# Fitting a minibinder to a Sphingomonas immunity protein

The surface covered by this binder is a patch of short helical stretches and loops, where aromatic side chains lie among histidines and other polar residues. It belongs to a Sphingomonas immunity protein from a contact-dependent growth inhibition system. The binder is a 71-residue helical miniprotein that meets the patch with its first and third helices.

Target sequence: MSRKRYQLRTEIEQRWPTLYQFLAAYCHQEWPCFHESIGAAIDTAISHYTTEARQRVLKEWRNCNETLMSVDDVRFALNDGFGVCMMFRKPIDGRNFWNTVYDKLIVSVRDEFGERWNP

Starting binder sequence: MGPKAQGVIDLFRKAQRRLHREYPDSQAVRDLEDFIDEIERKYADDPNADPAEIHATLVKAYRAAKRIARQ

A model of the two together, with the target as the first chain:
């Protein structure tokens, strides 16, 4: 179990370092002490990241979405891989959170770069 | 430092004050206050201070202090 988590965390940190930092640093174990919701934690992360860094997160998200997250249940990767400290009751809740991250980020970049921008 | 970086510092000062109220006798929580002051001083005159980098540094320190305080 801990070996599987360690291997997953190591892969994520190597392949998607900017996305890892974005999620792990803001959705950490103590996020409820700082934010009213996990969505608010994501909004705060977005406000702290430069446009270039948000673009890198989006590109990494897309690559990860087509590889590691191309599965039915993303909850293990979110919790034990990316360090998102939220209880997801059903597989769909994990998927919805993962998609919400993309949706919030793409809107923030398009507000600055225009509707043509894609990762 | 810019307003986003100062906002991060302020966020963690608020969090540290709450932690101090919960654990008033914890040296780790007192040390966290000093560390937040140190980080603020380090970046005070840096207009390019990165809010995300400061946040990452401070969240690690906060979690460590809380873990110790709960022991």
């Amino acid at each position: 179990m801990s070996r599987k988590r360690y291997q997953l965390r190591t892969e994520i940190e190597q392949r998607w370092p900017t996305l890892y930092q974005f999620l792990a640093a803001y959705c950490h174990q103590e996020w409820p002490c700082f934010h009213e919701s996990i969505g608010a934690a994501i909004d705060t992360a977005i406000s702290h990241y430069t446009t270039e860094a948000r673009q890198r997160v989006l590109k990494e998200w897309r690559n990860c979405n087509e590889t590691l997250m191309s599965v039915d249940d993303v909850r293990f990767a979110l919790n034990d891989g990316f360090g998102v400290c939220m209880m997801f009751r059903k597989p769909i809740d994990g998927r919805n959170f993962w998609n919400t991250v993309y949706d919030k980020l793409i809107v923030s970049v398009r507000d600055e770069f225009g509707e043509r921008w894609n990762p | 430092m810019g307003p986003k970086a100062q906002g991060v510092i302020d966020l963690f000062r608020k969090a540290q004050r709450r932690l101090h109220r919960e654990y008033p006798d914890s040296q780790a929580v007192r040390d966290l206050e000093d560390f937040i002051d140190e980080i603020e001083r380090k970046y005070a005159d840096d207009p390019n201070a990165d809010p995300a980098e400061i946040h990452a540094t401070l969240v690690k320190a906060y979690r460590a202090a809380k873990r110790i305080a709960r022991q």

Every structure here is a computed model, and every rise, fall or tie in binding is an estimate rather than a measurement. Each new design is built from, and compared with, the working design, meaning the best one so far. Changes always refer to binder residues.

## The aromatic patch and its acidic edge

What does H55->M/K66->H, a pair of changes in helix 3, do to the starting design? It is predicted to weaken binding, so the start remains the working design. M55 rests against target Y26 as histidine did, but H66 offers only a hydrogen bond to target E30, where lysine formed a salt bridge. Binder A56 gains target Q21, while binder V8 loses target H48. Giving up the charge pair may be costly, though the two changes cannot be separated.

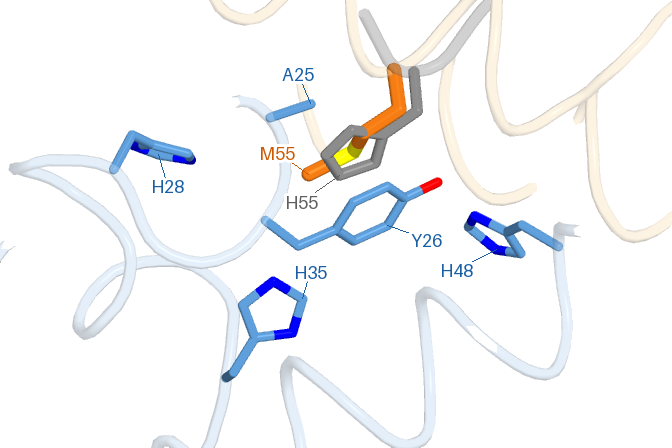
H55->M is shown near target Y26, H35 and H48, with the old side chain gray, the new one orange and target residues blue. Throughout, dashed lines are the polar contacts of just the one model drawn; a bond that most other predictions lack is treated as absent in the text.

How does F12->H/Y62->F fare, with one change in each contacting helix? It ranks better and becomes the working design. H12 keeps the contact with target F34, and F62, lacking tyrosine's hydroxyl, adds target C33 to its contacts with E30 and F34. Binder H55 also gains a hydrogen bond to the backbone of target A25. A nonpolar ring plausibly suits C33 and F34, but neither change can take the credit alone.

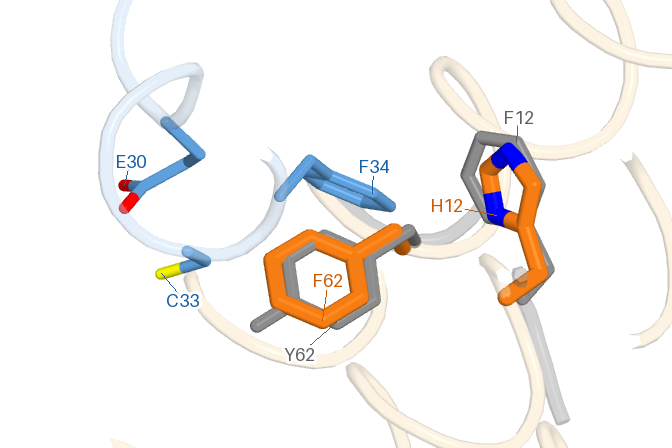
F12->H and Y62->F are shown with target E30, C33 and F34.

What happens with H55->Y? Computed binding goes up, and the tyrosine is carried forward. The backbone bond to target A25 disappears, but the longer side chain reaches beyond target Y26 to H35 and H48 and forms a hydrogen bond with H35. Binder R63 also comes to lie against target E30. Tyrosine seems to suit this cluster of rings by supplying both a broad face and a polar tip.

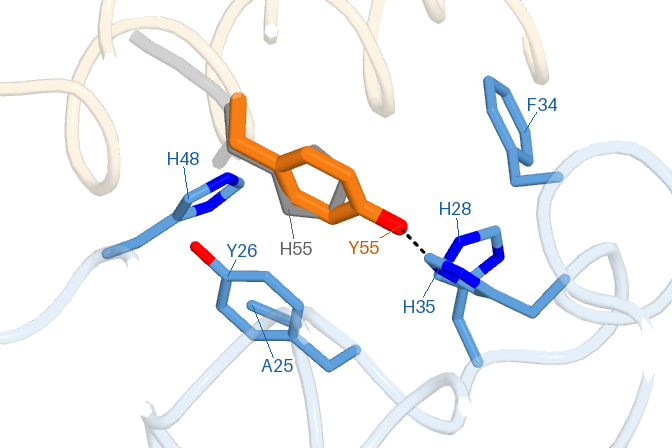
H55->Y is shown among target A25, Y26, H35 and H48.

## Around target A25, H28 and H48

Does V59->L/R63->V, further along helix 3, make a difference? It ranks about the same, and the working design stays. L59 extends from target H28 to A25 and F34, while the short V63 keeps H28 but gives up E30. A gain may offset a loss, or both may matter little.

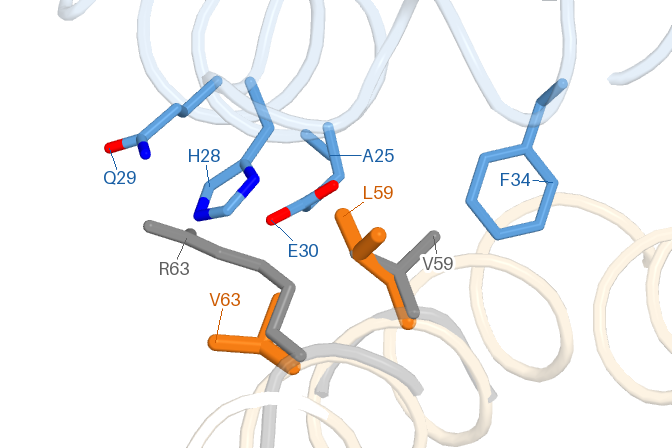
V59->L and R63->V are shown near target A25, H28, E30 and F34.

What about Y55->P? The change is computed to be roughly neutral and is not kept. Proline touches target A25 in place of Y26, H35 and H48, and the binder settles into a different position. Binder M1 meets target E52 and A53, and binder P3 meets target Y26, while binder K4 and V8 leave target S47 and H48. The tie probably reflects this rearrangement, so it says little about proline in the earlier pose.

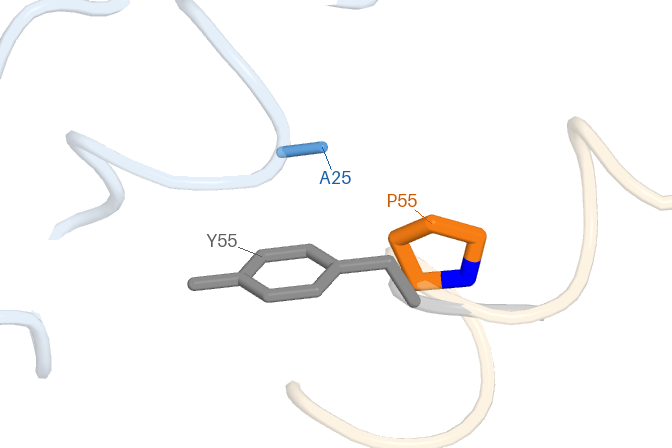
Y55->P is shown beside target A25, with the old binder laid onto the new pose.

How does P51->Y, at the start of helix 3, compare? It ranks worse, so proline stays. Either residue lies against target H48, and the larger ring finds no new partner. Meanwhile binder K4 stops packing against target S47, and binder R63 loses target H28. The added bulk may disturb how both helices sit.

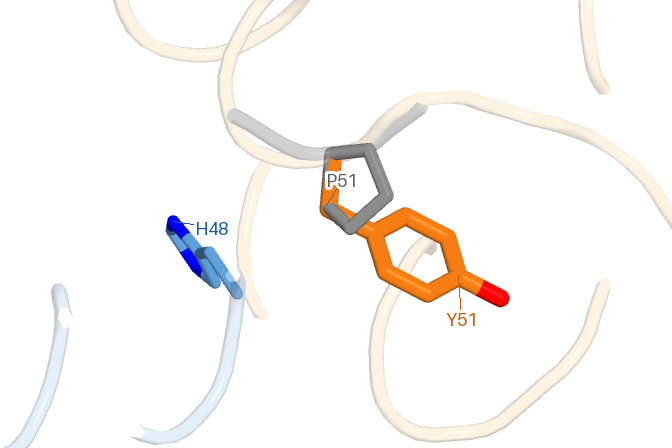
P51->Y is shown next to target H48.

## The face of helix 3

What follows from D50->I/F62->I, which alters helix 3 and the loop before it? Computed binding goes down sharply, and the pair is dropped. Before, D50 only grazed target H48, while F62 lay against target E30, C33 and F34. The variant cannot be placed on the target with confidence, so its contacts are unknown. Losing the ring is one possible cause, and losing an aspartate that could stabilize the start of the helix is another.

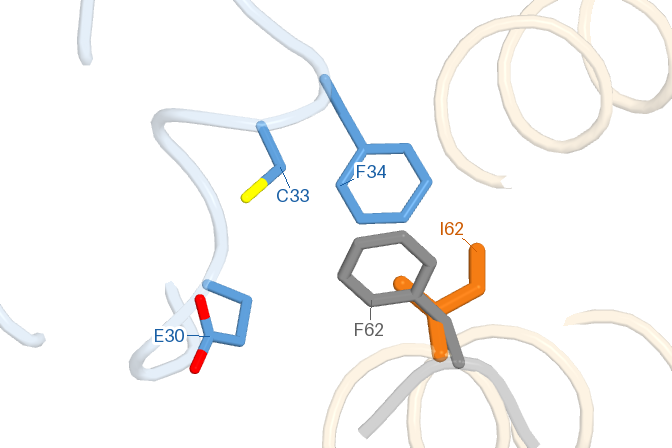
F62->I is shown near target E30, C33 and F34, with the variant laid onto the earlier design's pose.

What is the effect of Y55->F? It is computed to be strongly unfavorable, and tyrosine is retained. Phenylalanine still meets target Y26 and H48 but loses both the packing and the hydrogen bond with H35. Since only the hydroxyl differs, that link to H35 appears important in this pose. Proline managed without it, but with the binder sitting differently.

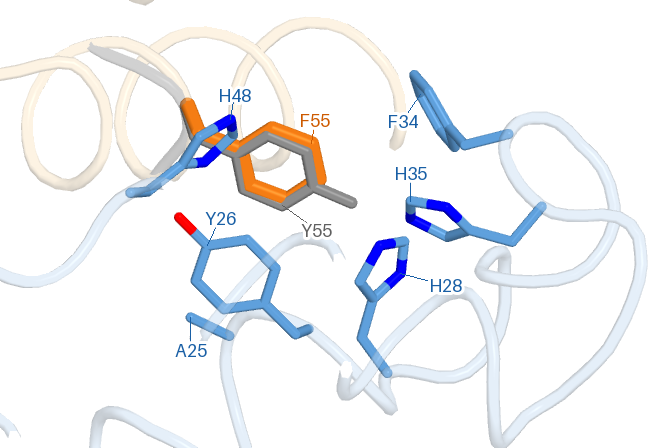
Y55->F is shown among target Y26, H35 and H48.

And F62->V on its own? This design ranks far worse and is set aside. Valine holds on to target F34 but no longer reaches E30 or C33. A short, branched side chain apparently cannot cover the surface that the flat ring spans, so being hydrophobic is not enough.

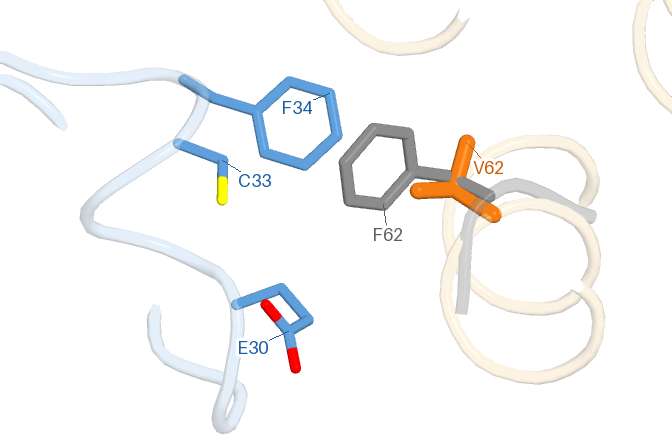
F62->V is shown facing target E30, C33 and F34.

Where does R63->Y leave the binder? Computed binding goes down, so arginine remains. Tyrosine packs against target Q29 and forms a hydrogen bond with it, but abandons H28 and E30. The earlier V63 design kept H28 and held its rank, which hints that H28 is the more useful partner, although that design carried a second change.

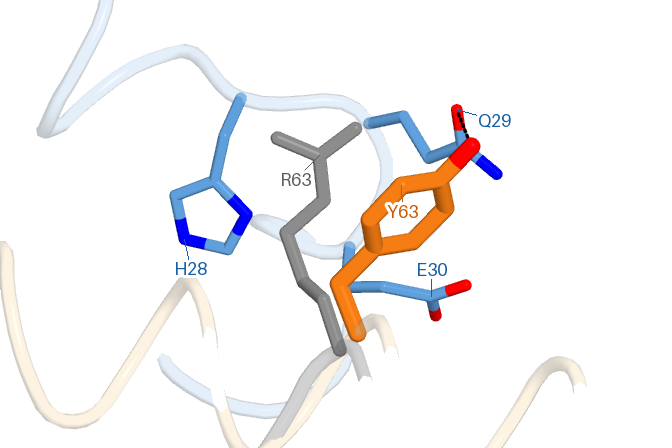
R63->Y is shown beside target H28, Q29 and E30.

## Contacts along both helices

Does L11->V in helix 1 matter? Predicted binding is essentially unchanged, and leucine stays. The shorter valine only brushes target F34, which leucine pressed against, and binder V8 loses target H48. These contacts seem to have some slack, perhaps because other binder residues also surround F34.

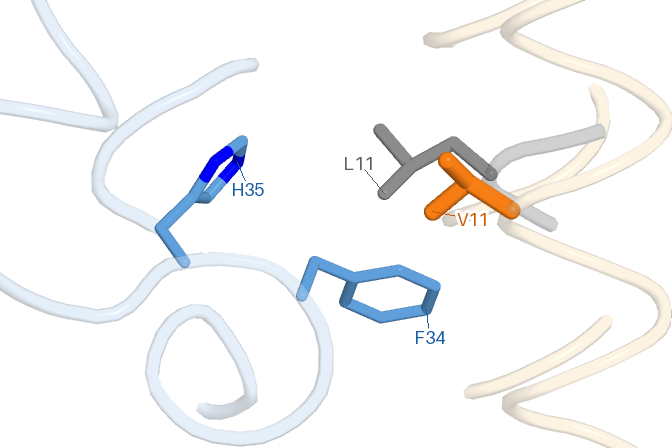
L11->V is shown near target F34 and H35.

What comes of P51->S/V59->T? The pair is predicted to weaken binding greatly and is not adopted. S51 still touches target H48 and T59 still touches target H28, so the contacts do not explain the drop. Both changes put a hydroxyl where a nonpolar side chain met a histidine, and burying polar groups without partners may be costly. Either change, or both, could be responsible.

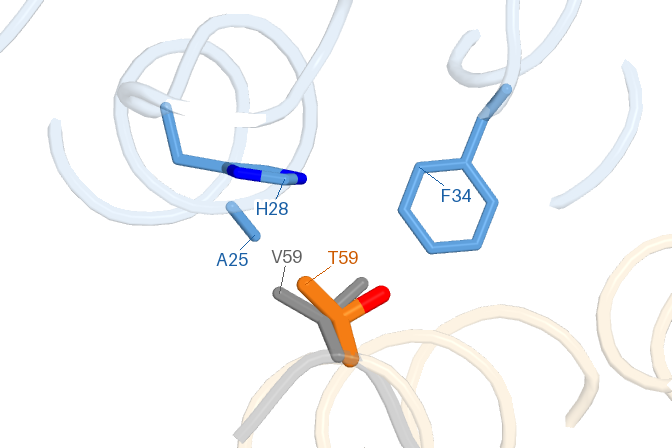
V59->T is shown near target A25, H28 and F34.

How does K4->R, near the beginning of helix 1, turn out? It is computed to be unfavorable, so lysine is kept. Arginine preserves the positive charge and the hydrogen bond to the backbone of target S47, but it no longer packs against that residue. Lysine's slimmer end may fit this spot more closely.

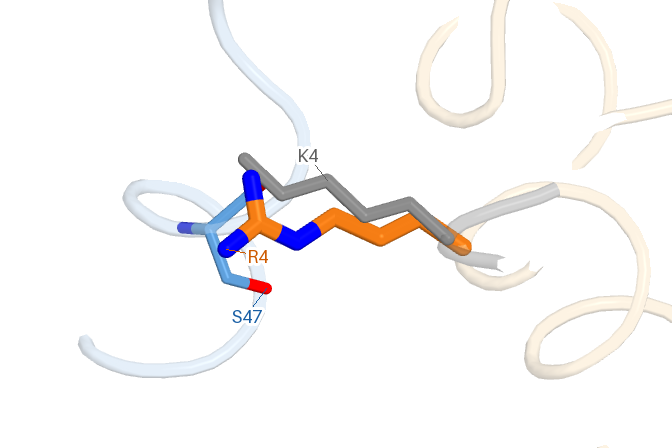
K4->R is shown beside target S47.

## Around target E30 and F34

What does F62->Y/R63->M do? Computed binding holds about level, leaving the working design in place. Y62 covers target E30, C33 and F34 just as phenylalanine does. M63 keeps target H28 and E30 and adds Q29, while binder Y55 gains a hydrogen bond to H28. In this combination, at least, position 62 accepts a hydroxyl and position 63 needs no charge.

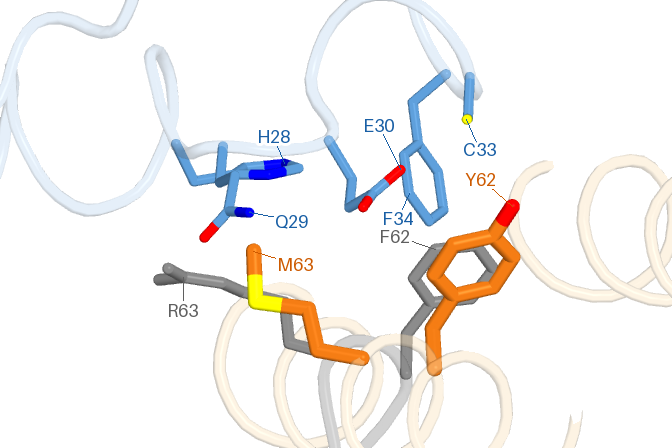
F62->Y and R63->M are shown with target H28, Q29, E30, C33 and F34.

What about K66->E, toward the end of helix 3? It ranks worse and is discarded. Glutamate still touches target E30, but the salt bridge gives way to two negative charges close together, and binder R63 loses E30 as well. Along with the earlier H66 design, this suggests that a positive charge suits the position.

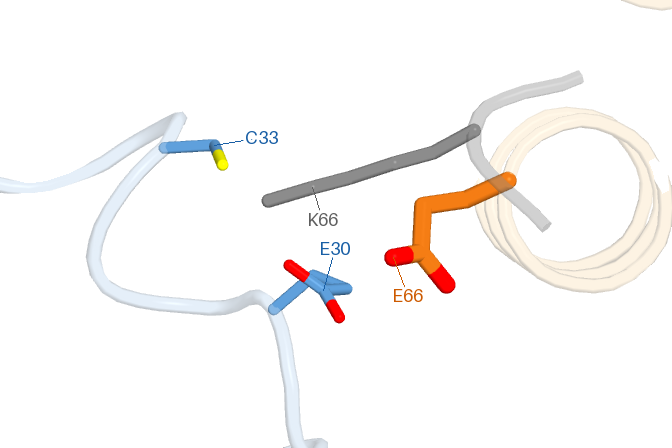
K66->E is shown near target E30 and C33.

How does V8->Y/F62->Y compare? Computed binding falls steeply, and neither change is kept. Y8 retains target H48, adds T44 and forms a hydrogen bond with S47, while Y62 keeps the contacts of F62. Binder Y55 gains target H28, but binder R63 loses it, and binder A52 loses target Y49. Because Y62 was tolerated alongside M63, suspicion falls on the bulk of Y8, though it is never tested alone. New contacts do not guarantee a better rank.

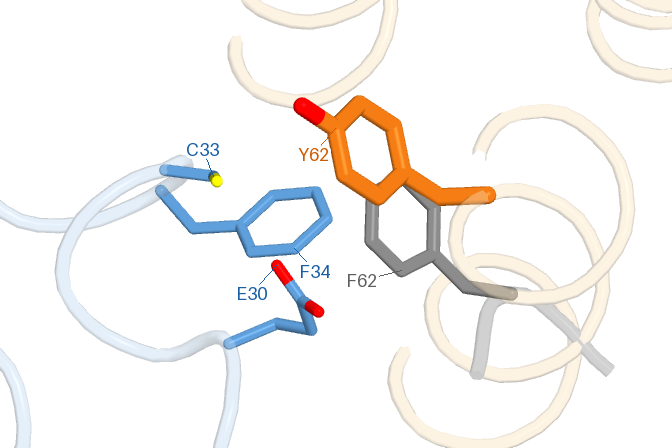
F62->Y is shown against target E30, C33 and F34.

What is the result of F62->R? It is computed to be highly unfavorable, so phenylalanine stays. Arginine forms a salt bridge with target E30 and still touches F34, but C33 is lost, and neighboring binder R63 leaves target H28 and E30. As with valine, losing the ring and its contact with C33 is a plausible cause, and the new charge pair does not compensate.

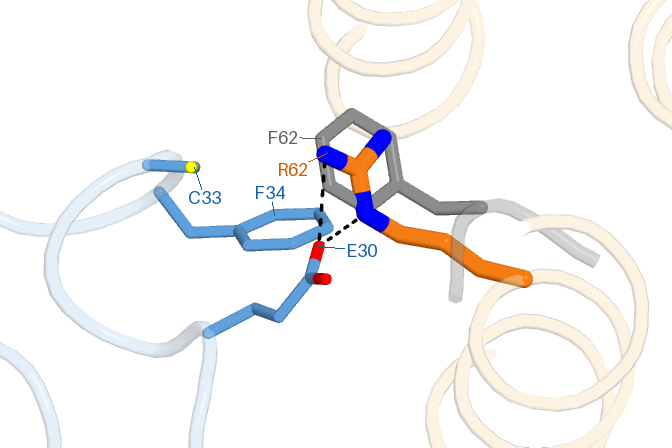
F62->R is shown with target E30, C33 and F34.

Does H12->F/T57->F move the prediction? It ranks about the same, and the working design is unchanged. Either ring at position 12 lies against target F34, and neither residue at 57 makes a lasting contact with the target. This hints that the earlier gain from F12->H/Y62->F owes more to position 62, although no design isolates that step.

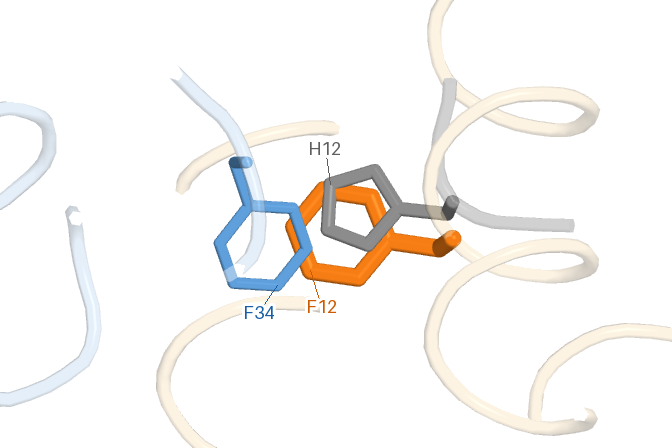
H12->F is shown beside target F34.

## The complex as a whole

The best design carries F12->H/H55->Y/Y62->F. It ranks far better than the start, and its interface is predicted with confidence.

Final binder sequence: MGPKAQGVIDLHRKAQRRLHREYPDSQAVRDLEDFIDEIERKYADDPNADPAEIYATLVKAFRAAKRIARQ

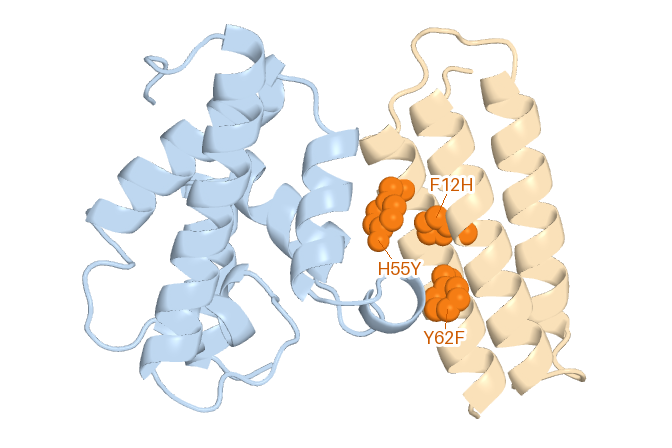
The whole final complex is shown with the target pale blue, the binder pale orange and the side chains that differ from the start as orange spheres.

## What this target wants from a binder

The predictions favor two aromatic anchors on binder helix 3. Position 55 calls for tyrosine, which spans target Y26, H35 and H48 and forms a hydrogen bond with H35. Position 62 calls for a ring across target E30, C33 and F34, with phenylalanine the best supported and tyrosine tolerated in one combination.

Around these anchors, the models prefer binder K66 paired with target E30 and binder K4 against target S47. They also appear to favor compact nonpolar residues at binder positions 8 and 51, beside target H48, and a nonpolar residue at 59, beside target H28, though much of that evidence comes from paired changes. Binder positions 11 and 12 are more forgiving, as is 63 in the designs where it stays against target H28.

The predictions argue against removing the hydroxyl from Y55, replacing the ring at 62 with a short or charged side chain, and placing a negative charge at 66. Arginine at 4, tyrosine at 51 or 63, and serine at 51 together with threonine at 59 are also disfavored, and a large ring at 8 probably is too.